Target, a PPOX class F420-dependent oxidoreductase from Actinomycetota: MDTAELLAARTHGVLVTLKRDGRPQLSNVVYHFDGDRILVSVTDDRAKTRNLRRDPRVSFHVTSEDYWTYVVVEGDAELSEVAGDPHDSTVDELVELYRSIQGEHSDWSDFRRAMVAERRVVLRIPVERTYGQV

Starting binder, a 120-residue nanobody: ELQLVESGGGLVQAGGSLTVSCAASGDTFDINTMGWSRQAPGKERELVAEIIDFFYINYADTVKGRFTISRDNAKNTLYLQMNSLKPEDTAMYYCAAAGEDDVGLQFDHWGQGTQVTVSG

The predicted pose of the binder on its target:
């Protein structure tokens, strides 16, 4: 198993961002690996999002359930525009992210409106550097 | 301060259905994950269902196909629809929440619980 295979096989990871005082903030997140990047849906007003707007450095930890196989991805986060219209490119991206994780939504029109109401943002982490044991 | 209040518990016959709900109020700003855990007498608390980051849904194997978790985001209310109930589902059902600072699947806010008793 290599790094890409582990990332594709798992659905959960630990996102590490930096607080204002430099202390790491760790969050369990659900993600999708598209072959190049780790994608996560976040809201604009979350602490992890505000941390990344200040300091884009990310560490992202993915492990097998028994902890013998793991990878840490390091990269600088990219954040989409905040969802502002049900048919903007951010909401289009969120639709595809949801589909990749959960499949078809029962009401895509309602989903699109919810993304705007929640002020959702797509967090993109390019897989630039890795370490771990695969 | 975050408050979680469960309701809807009660006595139901085996094979029956019941919906429990959880109203979240107070400091709901940083809630990232909500879920249901249950505890039967003499047993450890176990995860039943959760909605992670309001996106991903996870169920314990013992309830898959029978239980459905959902959330009304506008009302900050979490629901658990329980169908095909069995006597072994008898437990105190706790609503739980976790903020974005949590590193595991551990909840750090808990309600008082609502009792579900399945007879027959």
């Amino acid at each position: 198993m290599d790094t890409a295979e582990l990332l594709a096989a798992r659905t959960h990871g630990v996102l590490v961002t930096l607080k204002r005082d430099g202390r790491p903030q760790l969050s369990n997140v659900v993600y999708h690996f598209d072959g190049d990047r780790i994608l996560v849906s976040v809201t604009d007003d979350r602490a992890k999002t505000r941390n990344l707007r200040r300091d884009p450095r990310v560490s992202f930890h993915v492990t097998s359930e028994d902890y013998w196989t793991y990878v840490v991805v390091e990269g600088d986060a990219e954040l989409s525009e905040v969802a502002g219209d049900p048919h903007d490119s951010t909401v289009d991206e969120l639709v595809e992210l949801y589909r990749s994780i959960q499949g078809e939504h029962s009401d895509w029109s309602d989903f699109r409106r919810a993304m705007v109401a929640e002020r959702r943002v797509v967090l993109r982490i390019p897989v630039e550097r890795t370490y771990g044991q695969v | 301060e975050l408050q979680l209040v469960e309701s809807g518990g009660g006595l139901v016959q085996a094979g029956g259905s019941l919906t429990v709900s959880c109203a979240a109020s107070g400091d709901t700003f940083d809630i990232n994950t909500m879920g249901w855990s249950r505890q039967a007498p003499g047993k450890e608390r176990e995860l039943v269902a959760e909605i992670i980051d309001f996106f991903y849904i996870n169920y314990a194997d013992t309830v898959k196909g029978r239980f459905t978790i959902s959330r009304d985001n506008a009302k900050n209310t979490l629901y658990l629809q329980m169908n095909s109930l069995k006597p072994e589902d008898t437990a105190m059902y706790y609503c739980a929440a976790a903020g974005e600072d949590d590193v595991g699947l551990q909840f750090d806010h808990w309600g008082q619980g609502t009792q579900v008793t399945v007879s027959g």

The site spanned target strands bearing N28, V30, S41 and R120, helices bearing Y98, F111 and M115, and the loop residue R46. Initially, the binder's CDR2 placed F55 and Y56 against the helices and paired D53 with target R46 and R120, while CDR3 lay along target Q25 to S27. Numbering is sequential along each chain, not an antibody scheme. All structures and binding outcomes here were computed, not measured.

## Variant 1: N32L

N32L in CDR1 gave a poorer predicted binder than the starting baseline. The asparagine had hydrogen-bonded to target R46, which a leucine side chain cannot do. That loss may have mattered, but the variant could not be placed reliably and was dropped.

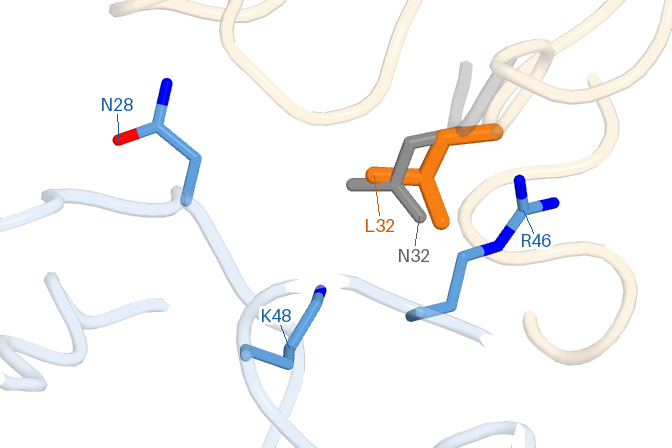
N32L is shown near target N28, R46 and K48, with the old side chain gray, the new one orange and target residues blue. The close-ups each come from a single predicted structure, whose polar contacts are dashed; some don't hold up in repeat predictions, and the text doesn't count them.

## Variant 2: Y56F

With Y56F in CDR2, the nanobody was expected to be a weaker binder, and the baseline stood. The tyrosine had rested against target V30, I101 and Q102. Phenylalanine lacks only the hydroxyl, suggesting a role for that group, although no trustworthy pose was available to explain it.

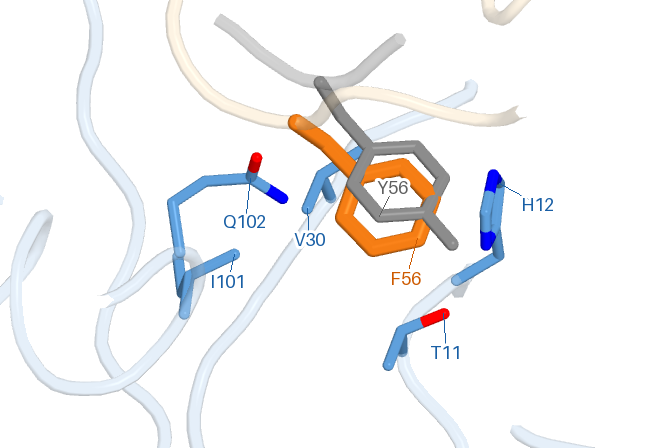
Y56F is shown with target T11, H12, V30, I101 and Q102.

## Variant 3: F29S, I52S, D102S, L105F

Combining F29S in CDR1, I52S in CDR2, and D102S and L105F in CDR3 produced a better predicted binder, which became the baseline. Where binder L105 had grazed target N28, the larger F105 packed against target H12 and N28. Binder S102 gained a backbone hydrogen bond to that same asparagine, S52 gave up most of the contact with target V30, and S29 only brushed target R46.

The pose also shifted, bringing binder F54 onto target S41 and L94. Better seating of CDR3 plausibly helped, but no replacement could be credited alone.

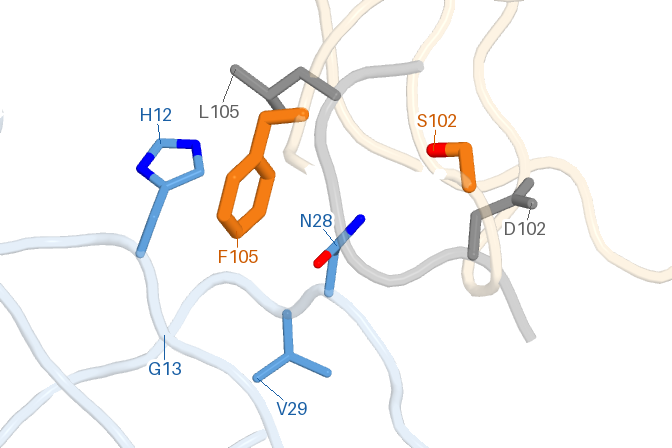
L105F and D102S are shown with target H12, G13, N28 and V29.

## Variant 4: F105M

F105M in CDR3 yielded a poorer predicted binder and was set aside. Methionine still reached target H12 and N28, but binder E100 lost its backbone-to-backbone hydrogen bond with target N28. A rigid ring may have supported the loop better than a flexible chain.

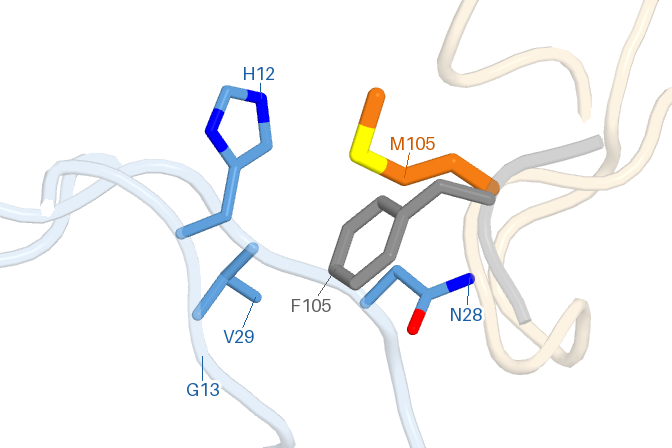
F105M is shown with target H12, G13, N28 and V29.

## Variant 5: S29T

S29T in CDR1 left predicted binding about the same, so serine stayed. Either small hydroxyl residue merely skimmed target R46, apparently leaving the added methyl little to do. Binder Y56 lost contact with target H12 at no evident cost.

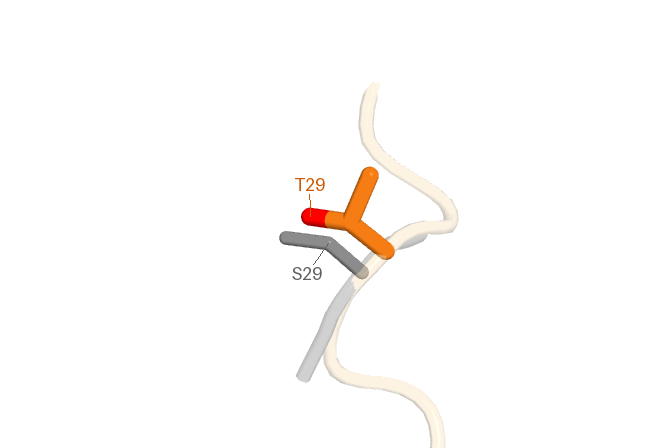
S29T is shown with no target residue close enough to draw.

## Variant 6: N32L

On the current baseline, N32L was expected to make a stronger binder, and it was kept. Binder N32 had by now been hydrogen-bonding to the backbone of target N28; leucine instead packed against target N28 and V29. Binder F55 gained contact with target S41 and L97, although D53 lost its salt bridge to target R46.

The contrast with variant 1 suggested that the shifted pose had moved this position into surroundings that suited a nonpolar side chain.

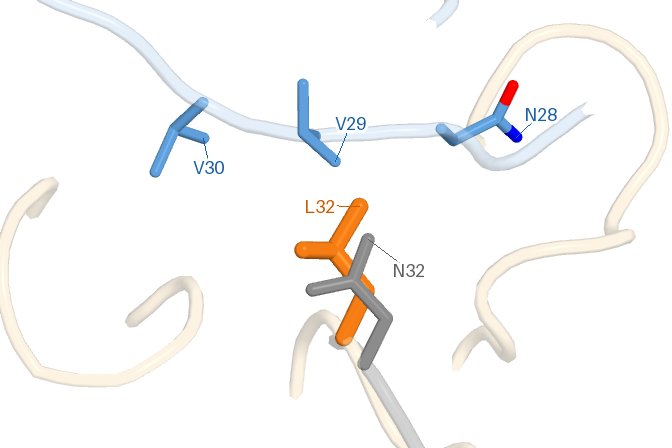
N32L is shown with target N28, V29 and V30.

## Variant 7: L32I, I57F, G99S, S102E

Together, L32I in CDR1, I57F in CDR2, and G99S and S102E in CDR3 made a poorer predicted binder, and none was retained. Binder F57 kept the packing against target Q102 and added a backbone hydrogen bond. However, I32 lost leucine's hold on target N28 and V29, neither S99 nor E102 made lasting contact, and binder E100 lost its backbone bonding to target N28. Loosening along that strand probably outweighed the gains.

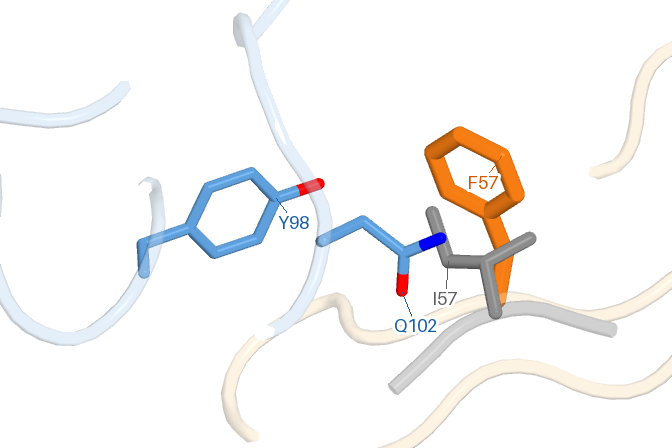
I57F is shown with target Y98 and Q102.

## Variant 8: L32D, Y56R, S102R

The variant carrying L32D, Y56R and S102R, one in each CDR, was expected to be a far weaker binder and was discarded. In the baseline, L32 had lain against target N28 and V29, Y56 against target T11 and H12, and S102 had bonded to target N28. Burying charges at these spots could have been costly, but no dependable pose emerged to show it.

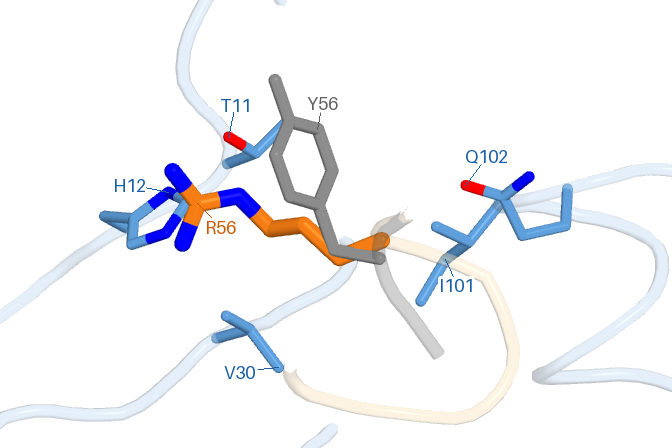
Y56R is laid onto the earlier design's pose, beside target T11, H12, V30, I101 and Q102.

## Variant 9: D53E, I57V, D101L, S102D

D53E and I57V in CDR2, with D101L and S102D in CDR3, gave a much poorer predicted binder, leaving the baseline unchanged. Binder E53 kept the salt bridge to target R120 and reached R46 too. V57 traded packing for a backbone hydrogen bond to target Q102, L101 stayed peripheral, and D102 preserved the backbone bond to target N28. Binder F55 lost some packing while F54 gained some. These contacts did not explain so large a decline.

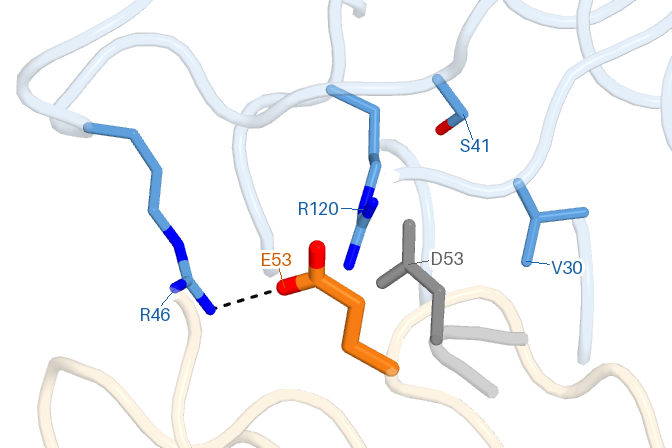
D53E is shown with target V30, S41, R46 and R120.

## Variant 10: V103I

V103I in CDR3 made a better predicted binder and was carried forward. Neither side chain touched the target consistently, so the effect was presumably indirect. Binder D53 regained a backbone hydrogen bond to target R120 and F54 settled against target L94 and L97, while binder F55 and Y56 shed some packing.

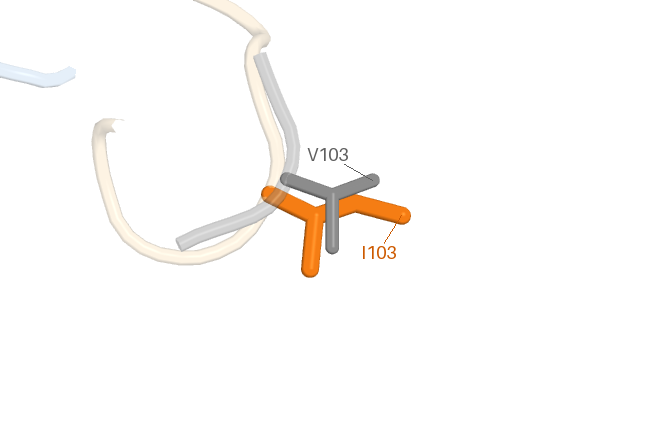
V103I is shown with no target residue near enough to include.

## Variant 11: S29H, F55Y, D101G

With S29H in CDR1, F55Y in CDR2 and D101G in CDR3, the design was expected to be a stronger binder and became the baseline. Binder Y55 retained phenylalanine's contacts with target Y98, F111 and M115, adding packing and a hydrogen bond to target E118. H29 kept the backbone bond to target R46, and G101 remained marginal.

A tyrosine hydroxyl suits a carboxylate beside a hydrophobic patch, making F55Y a plausible contributor, though it was never tested alone.

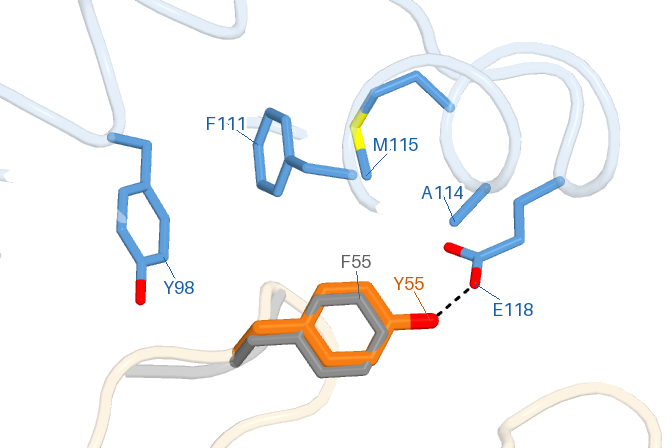
F55Y is shown with target Y98, F111, A114, M115 and E118.

## Variant 12: Y56N

Y56N in CDR2 resulted in a far poorer predicted binder, so tyrosine remained. Its ring had covered target V30, Y98, I101 and Q102, a largely nonpolar surface that a short amide would probably cover poorly. The variant's placement was too uncertain to assign new contacts.

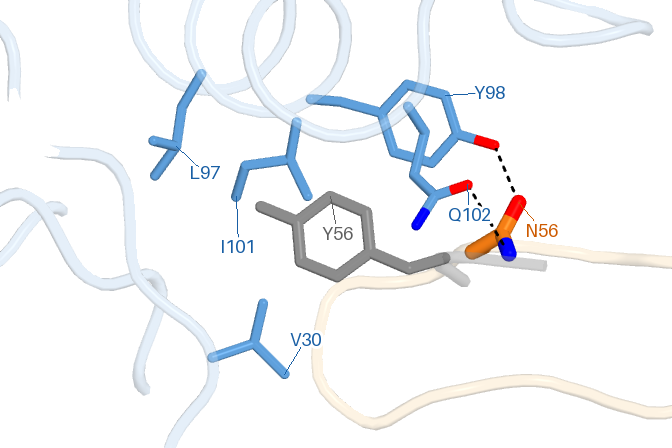
Y56N is shown with target V30, L97, Y98, I101 and Q102.

## Variant 13: D30E

D30E in CDR1 gave a comparable predicted binder and was not adopted. Aspartate had formed a salt bridge with target R46, whereas the longer glutamate found no steady partner. That bridge therefore seemed dispensable, perhaps because binder E100 also paired with the arginine.

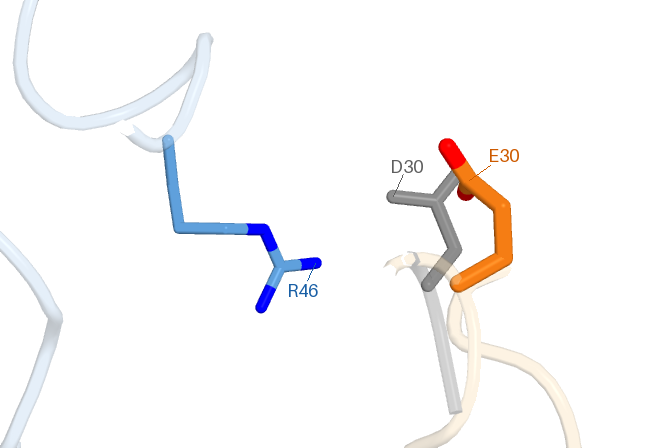
D30E is shown with target R46.

## Variant 14: F54G

After F54G in CDR2, the nanobody was expected to be a weaker binder, and the baseline held. The ring had nestled among target S41, L94, L97, Y98, F111, M115 and R120; glycine maintained none of this. Binder D53 and Y55 also lost backbone hydrogen bonds, suggesting that the ring both filled a pocket and steadied the loop.

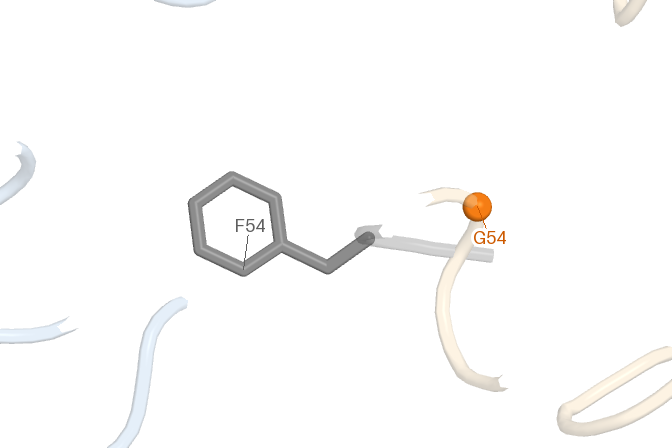
F54G is shown with the old binder laid onto the new pose and no target residue close enough to draw.

## Variant 15: D53Y, Y56D, S102T, F105Q

D53Y and Y56D in CDR2, joined by S102T and F105Q in CDR3, produced a far poorer predicted binder and were rejected. They removed the charge paired with target R120, the ring over target V30 and I101, and the ring against target H12, and altered the serine bonded to target N28. Without a credible pose, the individual effects could not be traced.

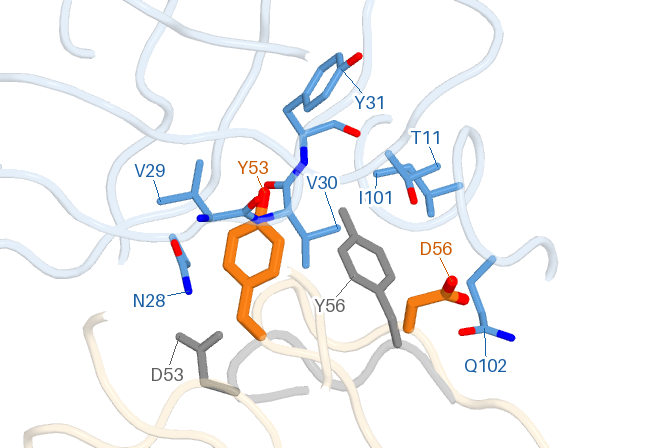
Y56D and D53Y are laid onto the earlier design's pose, beside target T11, N28, V29, V30, Y31, I101 and Q102.

## The design and the site

Variant 11 was the best overall and was expected to be a far stronger binder than the start. It carried F29H, N32L, I52S, F55Y, D101G, D102S, V103I and L105F.

Final sequence: ELQLVESGGGLVQAGGSLTVSCAASGDTHDILTMGWSRQAPGKERELVAEISDFYYINYADTVKGRFTISRDNAKNTLYLQMNSLKPEDTAMYYCAAAGEGSIGFQFDHWGQGTQVTVSG

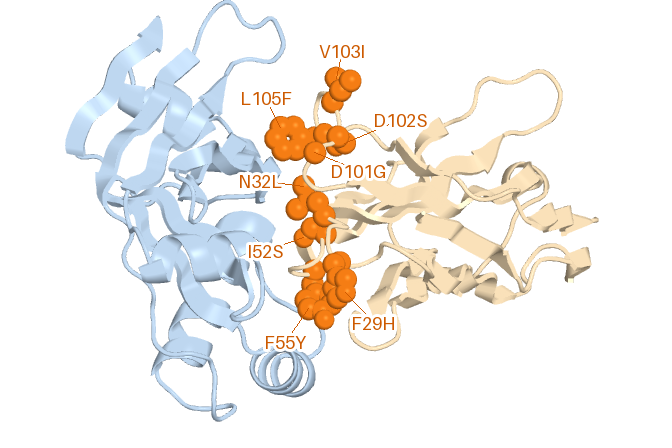
The whole final complex is shown with the target pale blue, the binder pale orange and side chains that differ from the start as orange spheres.

The predictions favored an aromatic CDR2 against the target's helices: F54 in the hydrophobic pocket, Y55 reaching target E118, and Y56 over target V30 and I101, with the adjacent acidic D53 facing target R120. Around target N28, they favored hydrogen bonding from binder E100 and a small polar S102, flanked by the F105 ring and, once the pose had shifted, the nonpolar L32. Binder E100 also complemented the positive charges of target R46 and K48.

The predictions disfavored removing the rings at binder positions 54 and 105, every replacement tried for Y56, and the combinations that put a charge at 102. Conservative changes at binder positions 29 and 30 made little predicted difference.